Researcher: How does an antibody grip a site made mostly of loops, where acidic and basic side chains sit side by side, next to prolines and exposed greasy groups? The target is a DUF192 domain-containing protein from Alteromonadaceae.

Target sequence: MLRLLSLVFLVWVTTACTSVQADVVFGKARVKIGTLPDIFRVEFAHNDQQRAQGLMYRDELCPNCGMLFDFAESRIVAMWMKNTRVALDVAYFSEAGIISDIKTMAPYSLQPHPSSTEVRYALEMPAGWFAKNAVTVGQNIKIISAQKVKFR

Starting antibody Fv: VH: EVQLVESGGGLVQPKGSLKLSCAASGFTFSLRTMNWVRQAPGKGLEWVARIQDKSNNSATYYADSVKDRFTISRDDSQSMLYLQMNNLKTEDTAMYYCVRDINGVANPPGYGVFQYWGQGTLVTVSA VL: DIQMTQSTSSLSASLGDRVTISCRASQDVGYGLNWYQQKPDGTVKVLIYYTNNLLSGVPSRFSGSGSGTDYSLTISNLEQEDIATYFCQQGYDEPSTFGGGTKLEIK

In silico complex, binder last:
């Protein structure tokens, strides 16, 4: 696939750096959110490159689509909306699954939206999603499965 | 409980050397960016050096005032942070703090927040 | 380097007072402004990060505000334990830099 970039490589060498903006491939996760009966399928960011890109450059997001971020261990985290065209809300939650913060994030905003306490995970959903589904701080998010991308 | 315990401070002559240590516990050390911050007597705080976590190849950064004289390093297997200080000057006299960065993924530009601080170890460089 | 200025080096106030400590950056720091408390015994802790966010366990009488180059820390209802030196710090650009500190004393 990128090996056909030997032809594209000649074009890119004249116009752009060959290391620029390869599409990031995300893992997949299934999550149970609050008291909702559904299991939600979300994209999974589990390495530095995936977390840095997040949902940047997306023109739209399906109503129940989102992204789970795993920071490997508990820490204060913050999300921003650099290059992020869709409006999002984020829920920060602990390793035990307890939601500590839900924050609204405007498209393109460089304002950081940090967690108030150490958390391991962030779940981004479309703006208004948590409120519409009556998901609040103190409720639980359970990760049913999480499949990493082994090779980038 | 996060704990950071510095040691190795003391009295040293100008142009001398000293190695500071920081023993870390209560967290997975290899996943965290670590810093040294110093405070000269009666003065404010000054960032000295940073070493990134293992997933960022433990990359190092230095304040201009100490570059080429100080070396930050880490031993992830022993959860130890080090600061090798060479060619010491009287202006290096300070309390040296071991500091764990917040290490969030927010990606605002910069180095983030100095979340946890040790008690400090005093270095006195006196002619 | 970004210069951080705390124009007031020392401040006296009474218990129960509302106190505001100012910090100015030589250039825009993009909300990457943090506040630290150093107690008289030398112990340092972060109070406020990214302009206005309190860590869990920090009393709600502390608050932060500002944008661009101008930031402040406010302590409402001052208590005896608030005797300390307060530093602002930018974590926006390398190298990270601190203000000179504001020593708070109770009358």
């Amino acid at each position: 696939m990128l090996r056909l970039l030997s032809l594209v490589f000649l074009v890119w060498v004249t116009t752009a750096c060959t290391s620029v903006q390869a599409d990031v491939v995300f893992g997949k996760a299934r999550v149970k959110i609050g008291t909702l009966p559904d299991i939600f399928r979300v994209e999974f960011a589990h390495n530095d490159q995936q977390r840095a890109q997040g949902l940047m450059y997306r023109d739209e997001l399906c109503p129940n689509c989102g992204m789970l971020f795993d920071f490997a261990e508990s820490r204060i985290v913050a999300m921003w909306m650099k290059n992020t065209r869709v409006a999002l809300d984020v829920a920060y939650f602990s390793e035990a699954g307890i939601i500590s913060d839900i924050k609204t994030m405007a498209p393109y905003s460089l304002q950081p939206h940090p967690s108030s306490t150490e958390v391991r995970y962030a779940l981004e959903m479309p703006a208004g999603w948590f409120a519409k589904n009556a998901v609040t701080v103190g409720q639980n998010i359970k990760i049913i499965s999480a499949q990493k991308v082994k090779f980038r | 409980e996060v704990q950071l315990v510095e040691s190795g401070g003391g009295l040293v002559q100008p142009k001398g050397s000293l190695k500071l240590s920081c023993a870390a516990s209560g967290f997975t050390f290899s996943l965290r960016t670590m810093n040294w911050v110093r405070q000269a007597p009666g003065k404010g705080l000054e960032w000295v050096a940073r070493i990134q976590d293992k997933s960022n190849n433990s990359a190092t950064y230095y304040a201009d005032s100490v570059k080429d004289r100080f070396t930050i390093s880490r031993d992830d297997s022993q959860s130890m942070l080090y600061l090798q200080m060479n060619n010491l000057k009287t202006e290096d006299t300070a309390m040296y703090y071991c500091v764990r960065d917040i290490n969030g993924v927010a990606n605002p530009p910069g180095y983030g927040v100095f979340q946890y601080w040790g008690q400090g170890t005093l270095v006195t460089v006196s002619a | 380097d970004i210069q951080m200025t705390q124009s007031t080096s020392s401040l006296s106030a009474s218990l129960g007072d509302r106190v505001t400590i100012s910090c100015r950056a030589s250039q825009d720091v993009g909300y990457g402004l943090n506040w630290y408390q150093q107690k008289p015994d030398g112990t340092v802790k972060v109070l406020i990060y990214y302009t206005n966010n309190l860590l869990s366990g920090v009393p709600s009488r502390f608050s932060g505000s500002g944008s661009g180059t101008d930031y402040s820390l406010t302590i409402s209802n001052l208590e005896q334990e608030d005797i300390a030196t307060y530093f602002c710090q930018q974590g926006y650009d390398e190298p990270s830099t601190f203000g000179g500190g504001t020593k708070l004393e109770i009358k």

Modeller: It has to suit both kinds of surface at once. All the structures and binding outcomes here are computed, not measured. Numbering is sequential along each chain. Binder residues carry VH or VL, and the rest belong to the target. Each round is compared with the baseline, the best design so far.

Researcher: With VH G104->L, in CDR-H3, would the binder hold on more firmly?

Modeller: No, less firmly, by prediction. The glycine only grazes R75, I76 and V77, and with leucine the complex can't be placed reliably. The loop may need glycine's small size or backbone freedom.

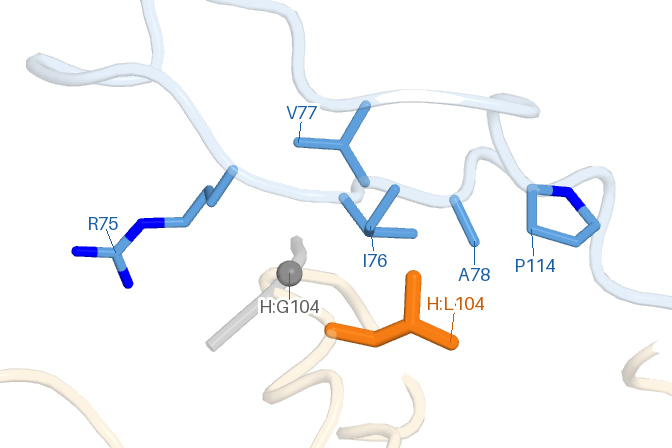
VH G104->L near target R75, I76 and V77, with the old side chain gray, the new one orange and target residues blue. In every panel, a dashed line is a polar contact in that particular model; the description keeps to bonds found in a majority of the models.

Researcher: Is binding impaired by VH N56->K, in CDR-H2?

Modeller: Not at all; predicted binding is enhanced, and this becomes the baseline. Neither asparagine nor lysine keeps a steady hold on the target here, so the contacts don't explain the gain.

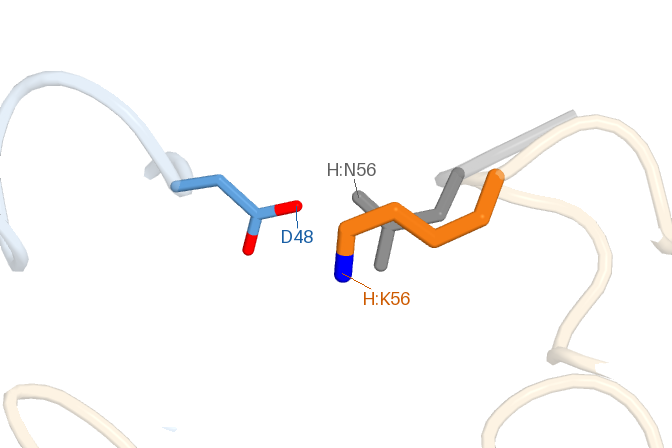
VH N56->K, shown with target D48.

Researcher: Would VH N103->S, in CDR-H3, tighten or loosen the grip?

Modeller: Neither, the model suggests, so asparagine stays. It brushes R75 and I76, while the shorter serine has no lasting contact. VH P108 and VH P109 pick up contacts along A78 to W80, with no net benefit.

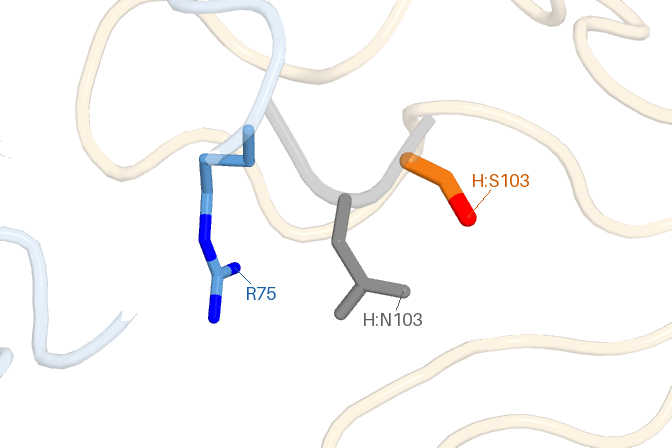
VH N103->S beside target R75.

Researcher: Does the VH V105->M variant, in the same loop, bind less well than the baseline?

Modeller: No, it is predicted to bind just as well. Valine rests against F71 and R75, and the longer methionine also reaches R51. Either nonpolar side chain seems to serve, and valine is kept.

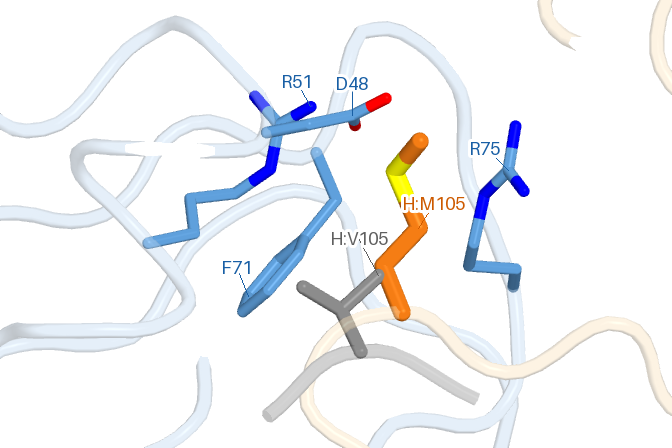
VH V105->M among target R51, F71 and R75.

Researcher: Is the VL Y31->G variant, in CDR-L1, a stronger binder?

Modeller: No, far weaker in the prediction. Tyrosine lies against Q111 and P112, and with glycine no dependable binding arrangement emerges. Aromatic rings pair well with proline, so the mutation probably removes an important support.

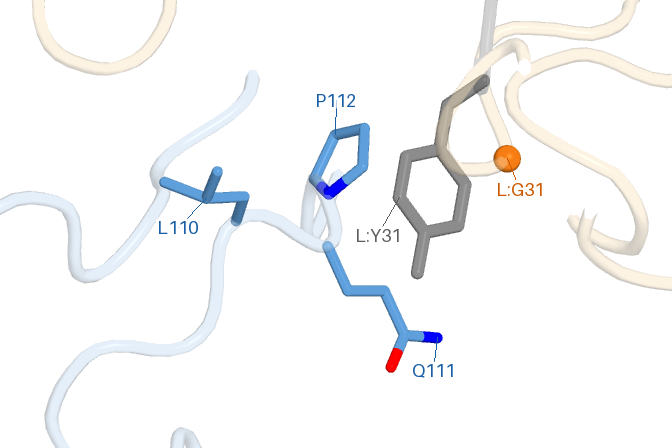
VL Y31->G next to target Q111 and P112.

Researcher: What does VH N107->S, in CDR-H3, do to affinity?

Modeller: It has no discernible effect on computed affinity, so the baseline stands. Asparagine skims A78, M79 and W80, and serine skims only W80. Such light contact apparently contributes little.

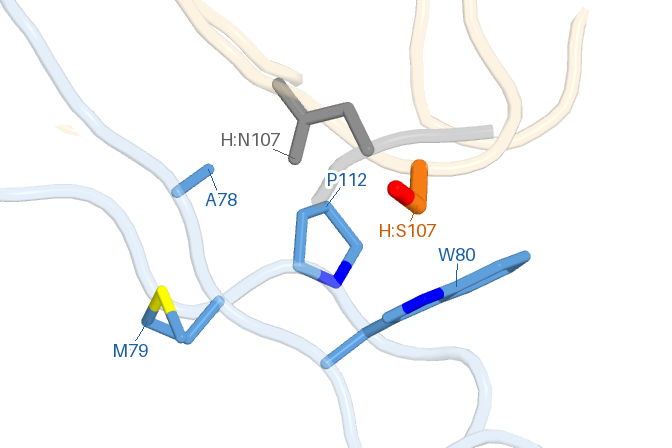
VH N107->S near target A78, M79 and W80.

Researcher: With VL S56->Q, in CDR-L2, would the hold be firmer?

Modeller: No, the modelled hold is about as firm as before, and serine stays. Both residues form a backbone-to-backbone hydrogen bond with S116. Glutamine also leans on T117 and hydrogen-bonds to it, but an exposed polar bond may do little more than replace one to water.

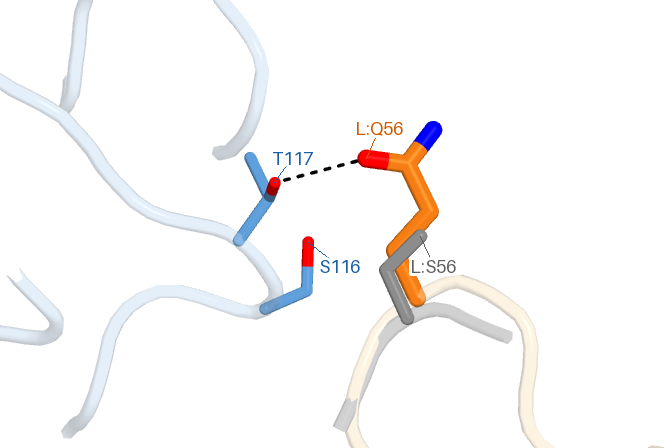
VL S56->Q beside target S116 and T117.

Researcher: Does VL Y49->R, in the framework, impair binding?

Modeller: Yes, predicted binding is severely impaired. Tyrosine nestles against I76 and P114 and hydrogen-bonds to the S115 backbone. With arginine, the model finds no trustworthy placement. A flexible, charged side chain is probably a poor substitute for a ring on this nonpolar patch.

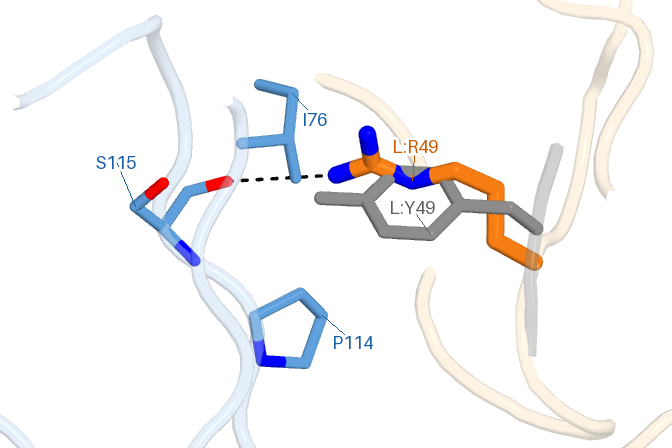
VL Y49->R facing target I76, P114 and S115.

Researcher: Would VH A106->K, in CDR-H3, make the grip tighter or looser?

Modeller: Likely neither, according to the model, so alanine remains. It has only glancing contact with A78 and M79, whereas lysine lies against A52. The long, flexible chain seems to find room without adding much.

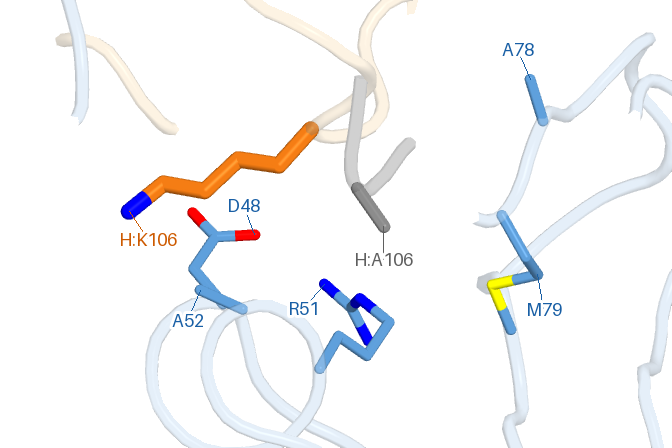
VH A106->K with target A52, A78 and M79.

Researcher: Does the VH T28->K variant, in CDR-H1, bind less well?

Modeller: No, predicted binding holds level, and threonine is retained. It hydrogen-bonds to E73. Lysine bonds to E73 through its backbone and rests against it, but forms no salt bridge. A positive charge near an acid doesn't guarantee a useful pair.

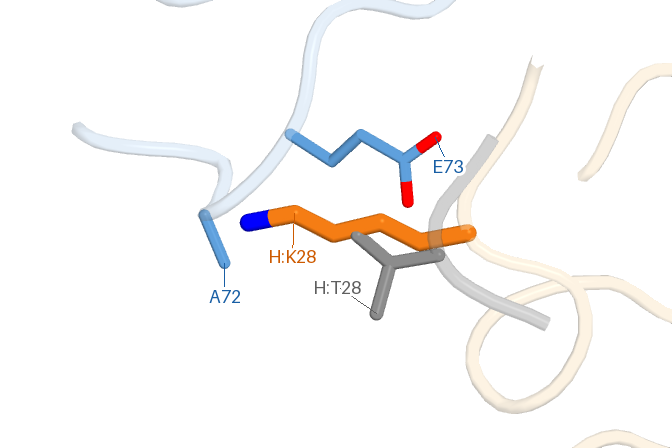
VH T28->K near target A72 and E73.

Researcher: Is VH R32->Q, also in CDR-H1, a stronger binder than the baseline?

Modeller: Yes, it is predicted to be stronger, and it becomes the baseline. Arginine makes a salt bridge with E73 and a hydrogen bond to the S74 backbone, but sits close to the positive R75. Neutral glutamine hydrogen-bonds to E73, and VH P109 gains contact with W80. Relief from the repulsion plausibly outweighs the lost bridge.

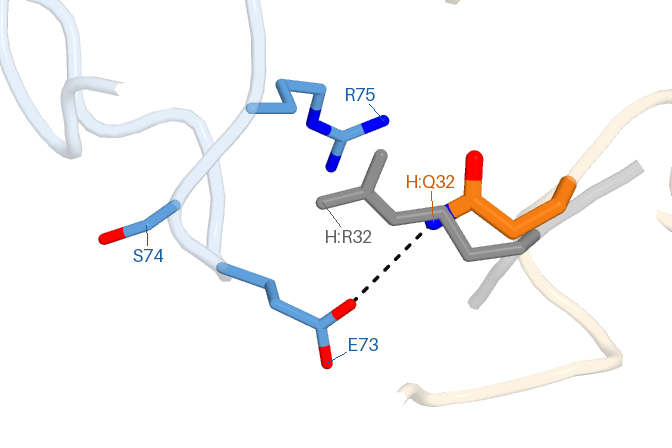
VH R32->Q beside target E73, S74 and R75.

Researcher: How does VH F27->T, in the same loop, affect affinity?

Modeller: Computed affinity increases greatly, making this the new baseline. Phenylalanine hardly meets E73, whereas threonine hydrogen-bonds to it, and the binder shifts on the target. R75 gains hydrogen bonds from VH Q32 and through a backbone group to VH I102. There are costs: VH R100 loses its salt bridge with E118 and ends up near R75, and VH P108 leaves W80 and P112. The gain may owe as much to the repositioning as to threonine's own bond.

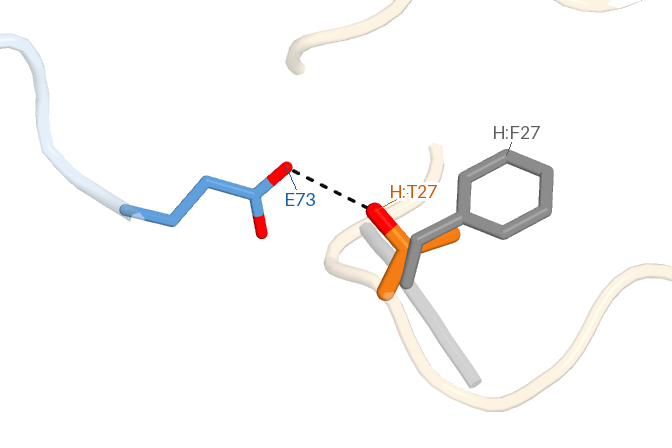
VH F27->T next to target E73.

Researcher: In this setting, would VH Q32->R give a firmer hold?

Modeller: No, the predicted hold is much less firm, so glutamine stays. It bonds to both E73 and R75. Arginine restores the E73 salt bridge and the S74 bond, but again brings like charge close to R75. Backbone hydrogen bonds from VH I102 to R75 and from VH V105 to R51 disappear. Both comparisons suggest that this position suits a neutral partner for the E73 and R75 pair.

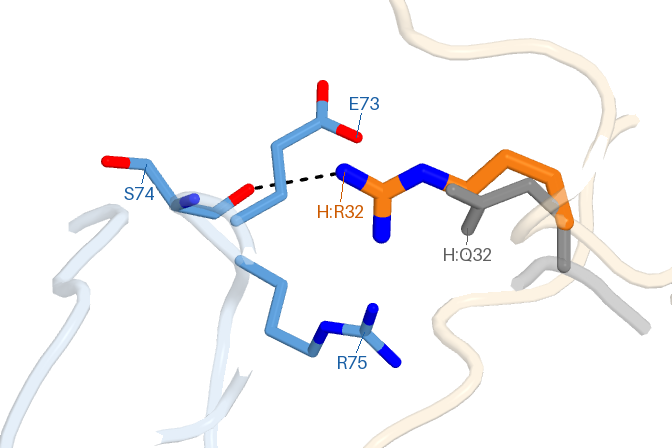
VH Q32->R with target E73, S74 and R75.

Researcher: Is binding impaired by VH A106->V, in CDR-H3?

Modeller: Yes, heavily in the prediction, and alanine is kept. In the current baseline it tucks against F71 and R75. Valine keeps F71 but trades R75 for A78 and M79. The VH I102 backbone bond to R75 goes, as does a salt bridge that VH K56 now makes with D48. Lysine was tolerated here before the binder shifted, so the trouble may be valine's branching close to the backbone, the changed setting, or both.

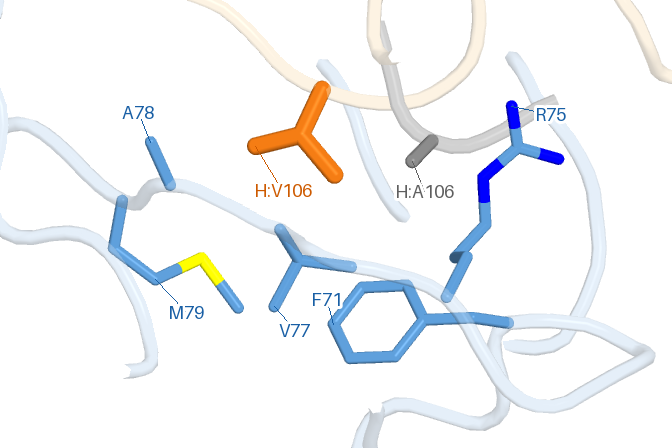
VH A106->V among target F71, R75, A78 and M79.

Researcher: Which design comes out best overall?

Modeller: The one carrying VH F27->T + VH R32->Q + VH N56->K. It is predicted to bind far better than the start, with a confidently modelled interface.

Final sequence: VH: EVQLVESGGGLVQPKGSLKLSCAASGTTFSLQTMNWVRQAPGKGLEWVARIQDKSKNSATYYADSVKDRFTISRDDSQSMLYLQMNNLKTEDTAMYYCVRDINGVANPPGYGVFQYWGQGTLVTVSA VL: DIQMTQSTSSLSASLGDRVTISCRASQDVGYGLNWYQQKPDGTVKVLIYYTNNLLSGVPSRFSGSGSGTDYSLTISNLEQEDIATYFCQQGYDEPSTFGGGTKLEIK

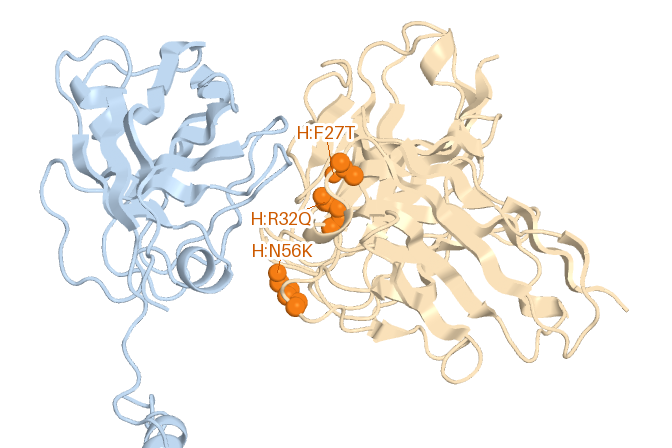
The whole final complex, with the target pale blue, the binder pale orange and side chains that differ from the start as orange spheres.

Researcher: So what does this target want from a binder?

Modeller: The predictions favor neutral hydrogen-bonding side chains around E73 and R75: threonine at VH 27 and glutamine at VH 32, supported by VH T28. They also favor lysine at VH 56, which pairs with D48 in the final model.

On the nonpolar side, they favor tyrosines at VL 31, against Q111 and P112, and at VL 49, against I76 and P114. CDR-H3 does best with glycine at VH 104 and alanine at VH 106, in a loop that makes backbone bonds to R75 and R51. The substitutions tried at VH 28, 103, 105 and 107 and at VL 56 make little predicted difference.

The changes to avoid, by these predictions, are arginine at VH 32, leucine at VH 104, valine at VH 106, and the loss of either tyrosine ring.